User: How does this 75-residue minibinder sit on its target, a MaoC-like domain-containing protein from an unclassified Rhizobacter?

Target: MVGETFSLVVRLSDDEIRAGSRALHDLNPLHHELAAARAAGYPGLIASGAHTGAIFMGMTATHFSSPAPDGAPRSVLGLGFDIRFRNVVLADEDITFRWTVESSAWKGSLNGYVTRSIGEVRTARGLVLTGVANLLLRHA

Starting design: MKPINVTGVYERELPYAVVRVILTADEDGLVSMRIDFIYDDDDHLPPVPPEDMLDFLRELAAFENYVAEEKRRRQ

Predicted structure:
């Protein structure tokens, strides 16, 4: 568990960025209109930080609700997140999301492992997000 | 250039928990989000409904737009 690492590579199309920002009720032209994004100095649309942050947090739920490496079933409950936004992501670039379990400790009162993970989101242009995830992991 | 330094605090009371979201922008306008799930009962810890998470993400998007506009005004 400690040192367990998981990652996801995502590439967002213009239409995916538009749809995600619309779901967030975010009509900022930088997420919708190529002309606006280019006028601001970007080669294409940029994704909302909230959109990228949602993917970053959501992958922890997907990973920890799947069986452990030894095949044992497990479930996950969120205790908290701390996400820091450093840069934007562009349409049609590879975005690498990565988490590593830093610590995990049994807590009898919660009947589970209180687990802290540290993560980063990177592109070829550098660091985009950093994060901490505090999760409760339970055996099935 | 004037420093930004903005904080927003949002809470949602659920039957079994309080969810607290703290949004900050530092003096350079770098945005952070902290989410805390504060459960009432250790024996029964249901997940936060997805629609509440979407609402928090909408608040974050609005906060990011506000900070971006403030950065523009202060240049």

Expert: Its third strand pairs with the target strand running from Leu77 to Phe85, through backbone hydrogen bonds at binder positions 31, 33, 35 and 37. Its first helix lies against target residues 23 to 28 and 48 to 54. All structures and binding effects here come from computation, not measurement. Each round is compared with the best design so far, and its changes carry forward only if it takes that place.

User: Binder Tyr39 rests on target Leu77 and Leu79 and hydrogen-bonds to Gly78's backbone, while binder Asp42 touches target Leu110. Quick check on Tyr39 to Phe with Asp42 to Glu: gain, loss, or wash?

Expert: A predicted wash. Phe39 loses the hydrogen bond and most packing, while Glu42 bonds to target Ser109, possibly compensating.

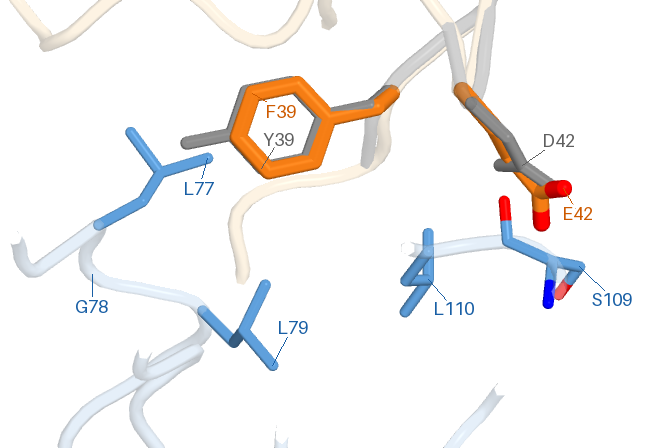
Tyr39 to Phe and Asp42 to Glu near target Leu77, Gly78, Leu79, Ser109 and Leu110, with old side chains gray, new ones orange and target residues blue. The close-ups each come from a single predicted structure, whose polar contacts are dashed; some don't hold up in repeat predictions, and the text doesn't count them.

User: Do Val31 to Ile, Met33 to Phe and Asp42 to Glu strengthen binding? The old side chains touch target Phe85, Met57 and Leu110, respectively.

Expert: Yes, predicted binding strengthens, making this the best design so far. All keep those partners, and Phe33 adds target Ile83 and Phe85. Its ring plausibly fills that hydrophobic patch, though no change can take sole credit.

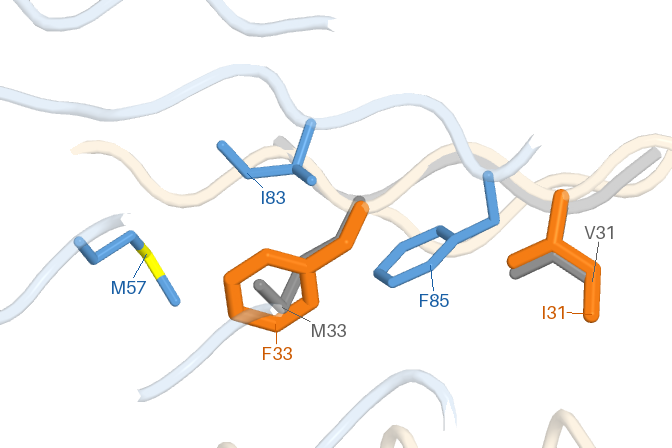
Val31 to Ile and Met33 to Phe beside target Met57, Ile83 and Phe85.

User: With Phe33 on that patch and Glu42 on target Leu110, what consequence do Phe33 to Tyr and Glu42 to Asp have?

Expert: Predicted binding becomes weaker. Both keep their partners, so the contacts explain little. A hydroxyl may suit those greasy surroundings poorly, but Asp42 could also contribute.

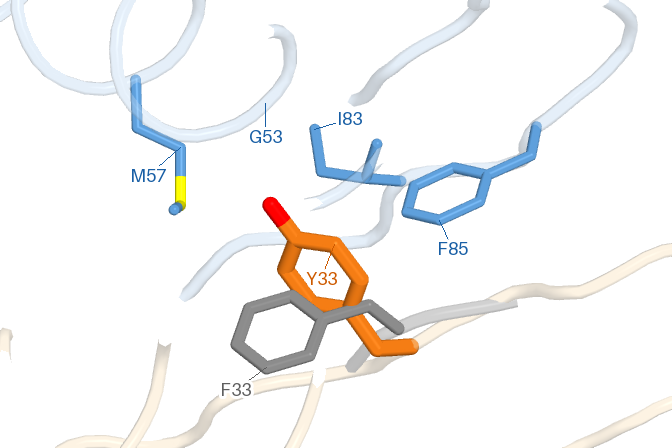
Phe33 to Tyr near target Gly53, Met57, Ile83 and Phe85.

User: Binder Ile35 contacts target Phe81. Arg58 rests on target Leu24 and His25, hydrogen-bonding to His25 and Ala23's backbone. Would Ile35 to Asp with Arg58 to Glu bind weaker or stronger?

Expert: Much weaker, the predictions say. Asp35 trades packing for a hydrogen bond to Phe81's backbone, and Glu58 loses Ala23. Charge on a hydrophobic face is probably costly, and a carboxylate cannot donate to a backbone carbonyl as arginine can.

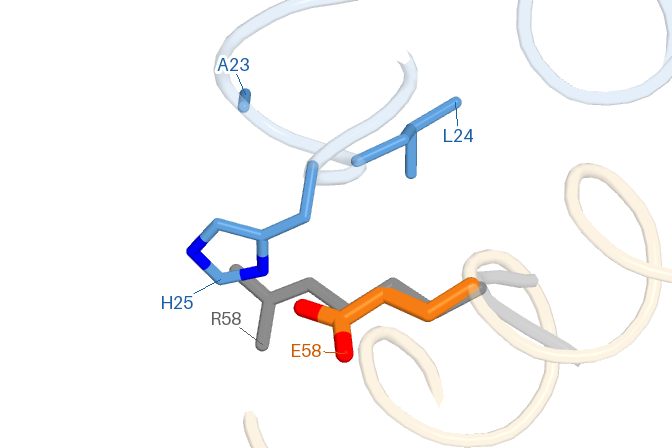
Arg58 to Glu beside target Ala23, Leu24 and His25.

User: Ile31 sits on target Phe85, and Glu42 on Leu110. Ile31 to Val with Glu42 to Pro: gain, loss, or wash?

Expert: A computed wash. Val31 still reaches Phe85, although binder Phe33 no longer does, and Pro42 only grazes the target. Neither old side chain seems essential.

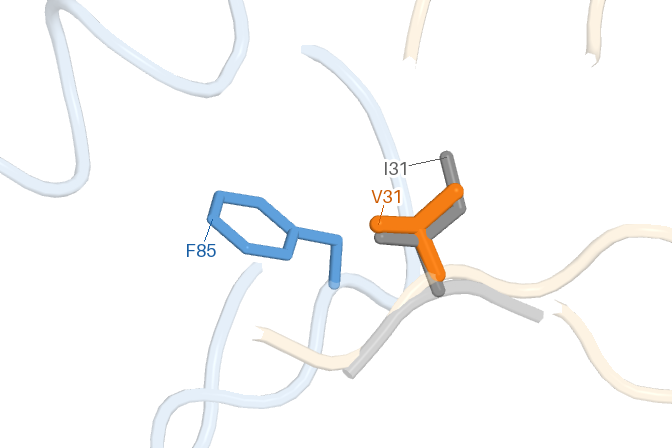
Ile31 to Val against target Phe85.

User: Binder Ser32 hydrogen-bonds to target Arg84, and Phe33 covers Met57, Ile83 and Phe85. Do Ser32 to Glu and Phe33 to Trp strengthen binding?

Expert: No, predicted binding stays about the same. Glu32 forms a salt bridge with Arg84 but approaches target Asp82, a like charge, and Trp33 loses Phe85. These effects may cancel.

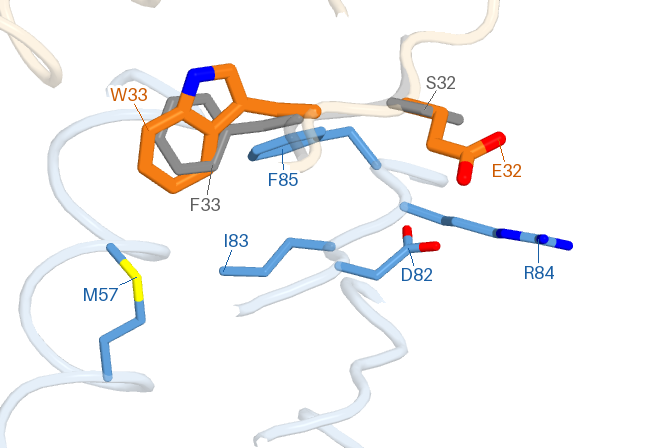
Ser32 to Glu and Phe33 to Trp near target Met57, Asp82, Ile83, Arg84 and Phe85.

User: Binder Ala17, on the second strand, has no steady target contact, and loop residue Pro46 brushes target Leu77. What follows from Ala17 to Lys with Pro46 to Glu?

Expert: Predicted binding becomes stronger, and this is now the best design so far. Neither gains a contact, but binder Phe37 picks up target Phe81, and Pro47 settles on Leu77. Replacing the rigid proline might let the loop adjust, though the cause is uncertain.

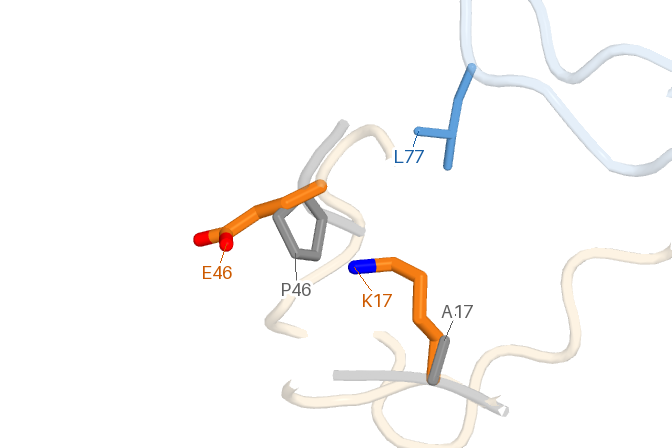
Ala17 to Lys and Pro46 to Glu, shown with target Leu77.

User: Phe37 spans target Gly78 through Phe81, and Tyr39 holds Leu77, Gly78 and Leu79. Would Phe37 to Ile with Tyr39 to Met bind weaker or stronger?

Expert: Probably neither; they are modelled as roughly equal. Ile37 loses Gly80 and Phe81, and Met39 keeps both leucines without the hydrogen bond. New contacts from binder Glu42 to target Ser109 and binder Leu45 to Leu110 may compensate.

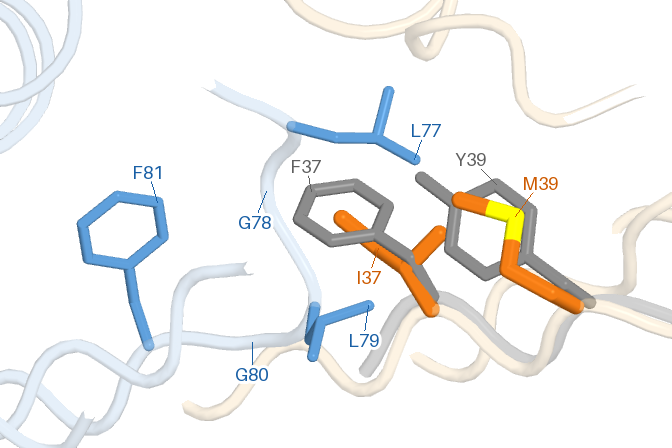
Phe37 to Ile and Tyr39 to Met along target Leu77 through Phe81.

User: Phe33 occupies its hydrophobic patch, Asp36 skims target Leu79 and Gly80, and Glu42 now just brushes Ser109. Phe33 to Leu, Asp36 to Glu and Glu42 to Lys: gain, loss, or wash?

Expert: A predicted wash. Leu33 keeps Met57 and Ile83, apparently enough without Phe85. The other two stay peripheral, which may be why reversing the charge at 42 is tolerated.

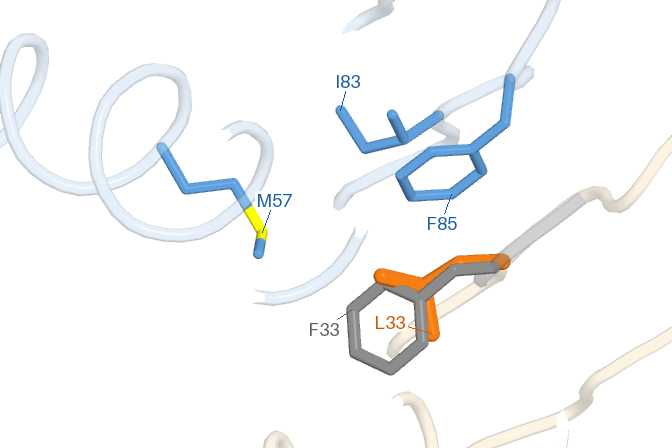
Phe33 to Leu beside target Met57, Ile83 and Phe85.

User: Binder Glu46 grazes target Leu77, while Glu64 lies on Gly49 and hydrogen-bonds to the backbone of Gly49 and Ala50. Do Glu46 to Leu and Glu64 to Asn strengthen binding?

Expert: No, predicted binding gets much weaker. Asn64 loses those bonds and offers little nonpolar surface instead. Leu46 makes no steady contact, and binder Tyr39 and Pro47 leave Leu77, so either site could be responsible.

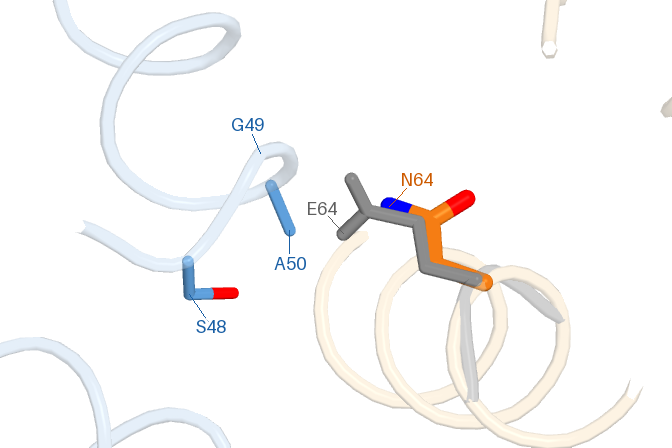
Glu64 to Asn near target Ser48, Gly49 and Ala50.

User: Arg58 holds target Ala23, Leu24 and His25, and binder Leu60 touches Ala50 and Phe85. What consequence do Arg58 to Gln and Leu60 to Gln have?

Expert: Essentially none for predicted binding. Both keep their packing, and Gln58 loses the His25 bond but still bonds to Ala23's backbone. That suggests a hydrogen-bond donor matters more there than positive charge.

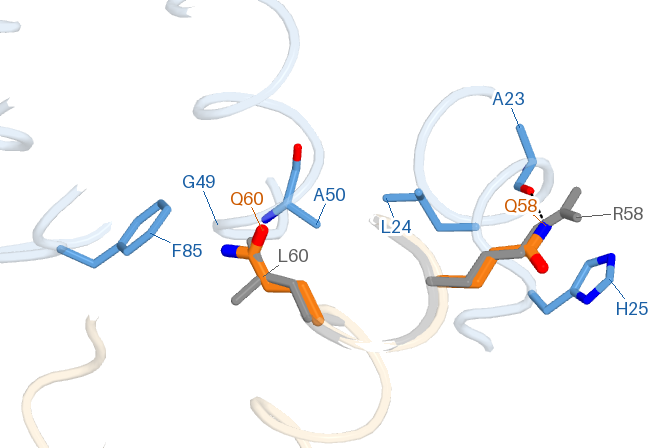
Arg58 to Gln and Leu60 to Gln near target Ala23, Leu24, His25, Ala50 and Phe85.

User: Phe33 contacts target Met57, Ile83 and Phe85, Arg34 skims Phe81 and Asp82, and Glu46 skims Leu77. Would Phe33 to Leu, Arg34 to Glu and Glu46 to Met bind weaker or stronger?

Expert: Weaker, by prediction. Leu33 again loses Phe85, but that was tolerated earlier. Glu34 puts negative charge near Asp82, so repulsion is plausible, though Met46, still only brushing Leu77, may share responsibility.

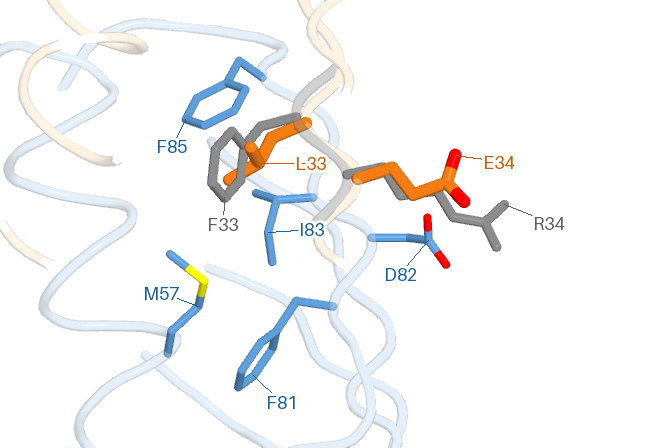
Phe33 to Leu and Arg34 to Glu near target Met57, Phe81, Asp82, Ile83 and Phe85.

User: With Phe33 on those same partners and Asp36 grazing target Leu79 and Gly80, is Phe33 to Met with Asp36 to Tyr a gain, loss, or wash?

Expert: A computed wash. Met33 reaches all of Phe33's partners, and Tyr36 stays marginal. Position 33 apparently needs no ring, which cautions against crediting Phe33 alone for the earlier gain.

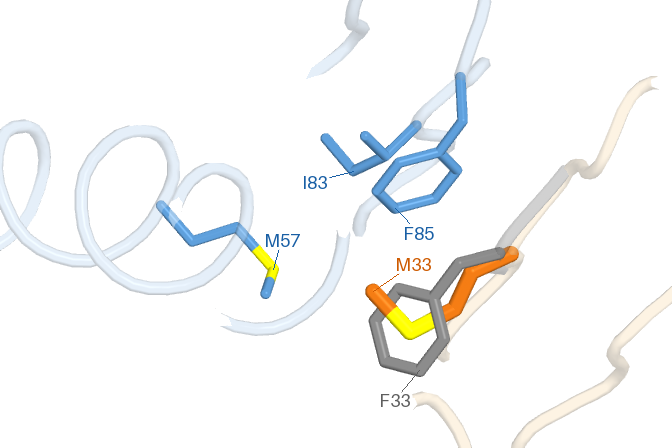
Phe33 to Met against target Met57, Ile83 and Phe85.

User: Tyr39 engages target Leu77 through Leu79, and Glu64 bonds to Gly49 and Ala50. Do Tyr39 to Asn and Glu64 to Ala strengthen binding?

Expert: No, predicted binding gets far weaker. Neither replacement touches the target steadily, and binder Phe37 and Leu45 also lose contacts. The shorter side chains probably release two separate anchors at once.

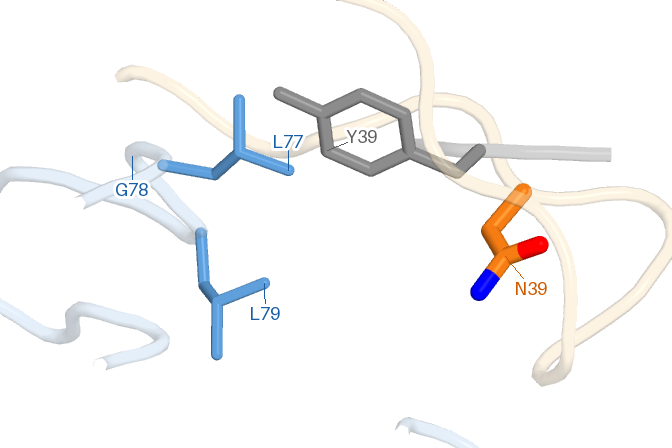
Tyr39 to Asn near target Leu77, Gly78 and Leu79.

User: Ile31 rests on target Phe85, and Glu64 has those same backbone bonds. What follows from Ile31 to Val with Glu64 to Leu?

Expert: Predicted binding is about unchanged. Val31 keeps Phe85, and Leu64 lies against Gly49 and Phe85. Hydrophobic contact seems able to replace the hydrogen bonds, whereas Asn and Ala supplied neither.

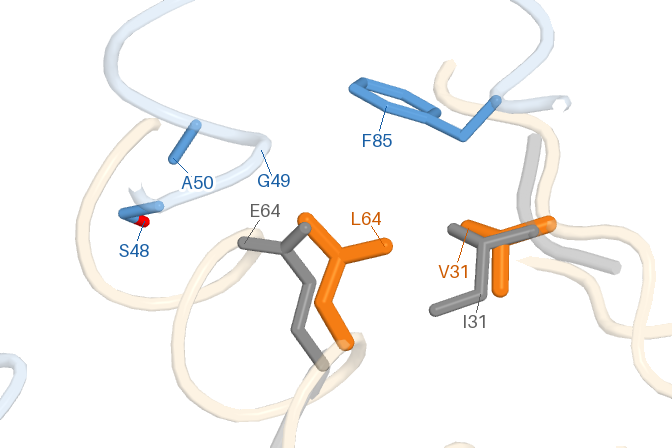
Ile31 to Val and Glu64 to Leu near target Ser48, Gly49, Ala50 and Phe85.

User: Ile35 contacts target Phe81, while Asp36 brushes Leu79 and Gly80, and Glu42 brushes Ser109. Would Ile35 to Tyr, Asp36 to Lys and Glu42 to Asn bind weaker or stronger?

Expert: Far weaker, by prediction. Tyr35 adds target Met57, Lys36 stays marginal and Asn42 loses contact. Binder Phe37 loses Gly80 and Phe81, and Tyr39 loses Leu77, suggesting the large ring crowds its strand neighbors.

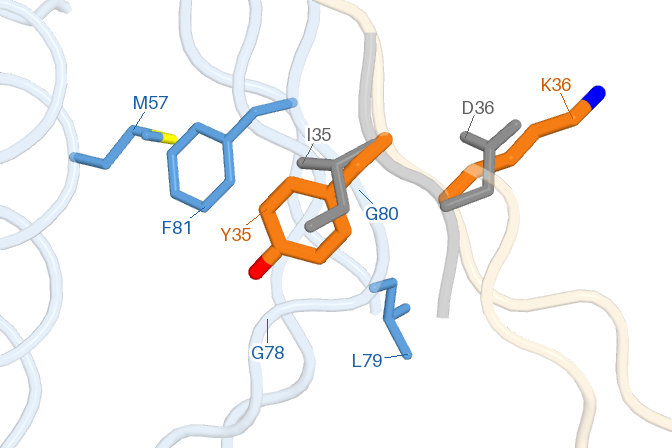
Ile35 to Tyr and Asp36 to Lys near target Met57 and Gly78 through Phe81.

User: Phe37 covers target Gly78 through Phe81, and binder Ala61 touches Asp26. Phe37 to Leu with Ala61 to Arg: gain, loss, or wash?

Expert: A predicted loss. Arg61 adds hydrogen bonds to the backbone of target Leu24 and His25, but Leu37 packs only on Leu79. The reduced coverage may outweigh those bonds, or arginine may fit awkwardly.

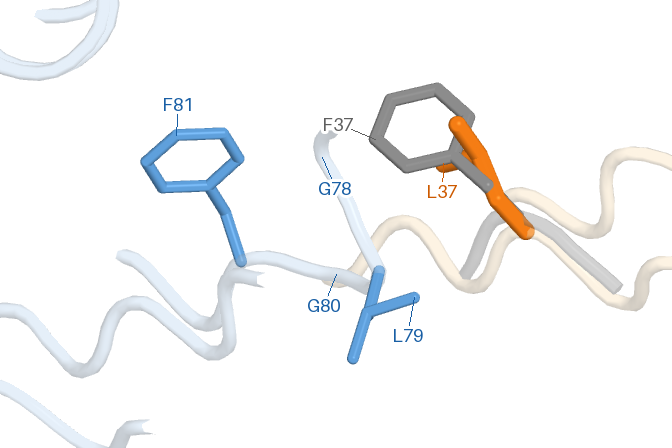
Phe37 to Leu along target Gly78 through Phe81.

User: Ile35 touches target Phe81, Leu45 touches Leu77, and Arg58 holds Ala23 through His25. Do Ile35 to Phe, Leu45 to Ile and Arg58 to Asp strengthen binding?

Expert: No, predicted binding gets much weaker, even though Ile45 adds target Leu110 and Leu136. Phe35 swaps Phe81 for Met57, binder Phe37 and Tyr39 shed contacts again, and Asp58 loses Ala23. Crowding at 35 and a missing donor at 58 could both contribute.

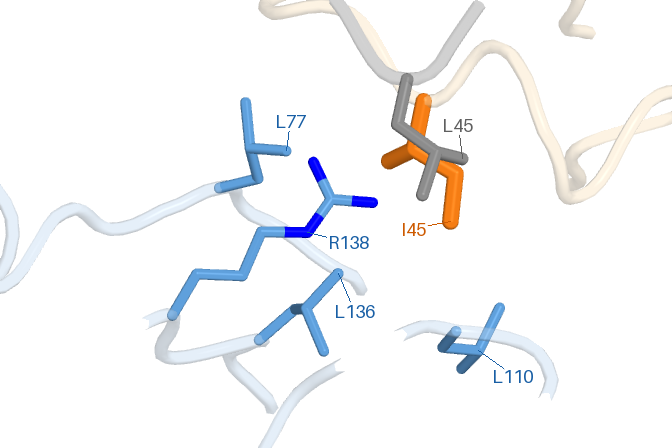
Leu45 to Ile near target Leu77, Leu110, Leu136 and Arg138.

User: Binder Leu30 skims target Phe85 and Arg86, and Leu57 rests on Ala54. What consequence do Leu30 to Phe and Leu57 to Phe have?

Expert: Essentially none for computed binding. Phe30 leans on Arg86, and Phe57 adds target Met57. There seems to be room for both rings but little reward.

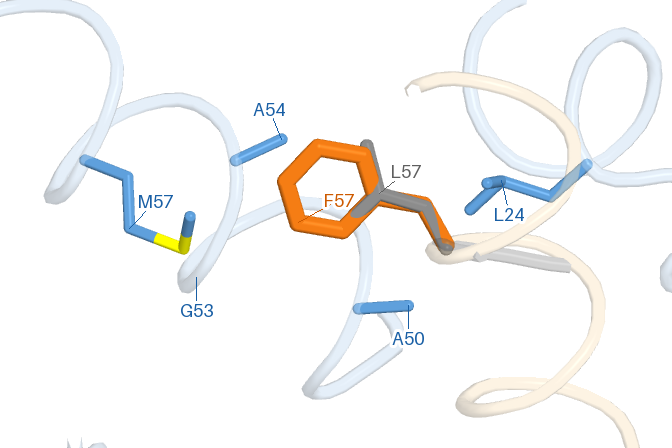
Leu57 to Phe near target Leu24, Ala50, Gly53, Ala54 and Met57.

User: Which design is best overall?

Expert: The one from round seven, carrying Ala17 to Lys, Val31 to Ile, Met33 to Phe, Asp42 to Glu and Pro46 to Glu. It is predicted to bind far better than the start, with a confidently modelled interface.

Final design: MKPINVTGVYERELPYKVVRVILTADEDGLISFRIDFIYDDEDHLEPVPPEDMLDFLRELAAFENYVAEEKRRRQ

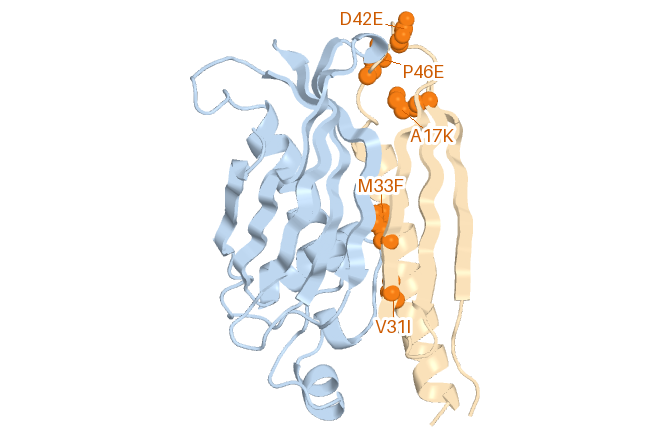
The final complex, with the target pale blue, the binder pale orange and side chains that differ from the start as orange spheres.

User: What does this target want from a binder?

Expert: The predictions favor a strand paired along target Leu79 to Phe85, presenting hydrophobic side chains: Ile or Val at binder 31, Phe or another sizable nonpolar residue at 33, and Ile at 35. Phe37 and Tyr39 cover the stretch toward target Leu77, helped by Leu45 and Pro47, though Ile37 with Met39 does about as well.

On the binder helix, they favor a long donor at 58, Arg or Gln, for target Ala23's backbone, and either Glu or Leu at 64 against Gly49. Leu57, Leu60, Ala61 and Asn65 complete that face, with Asn65 hydrogen-bonding to target Asp26 and Asn28. Lys17 and Glu46 are worth keeping together, while position 42 accepts varied chemistry.

Since changes came in groups, the warnings are inferences. The predictions disfavor Asp or aromatic rings at 35, acids at 58 or at 34 beside target Asp82, Tyr at 33, Asn at 39, and Asn or Ala at 64.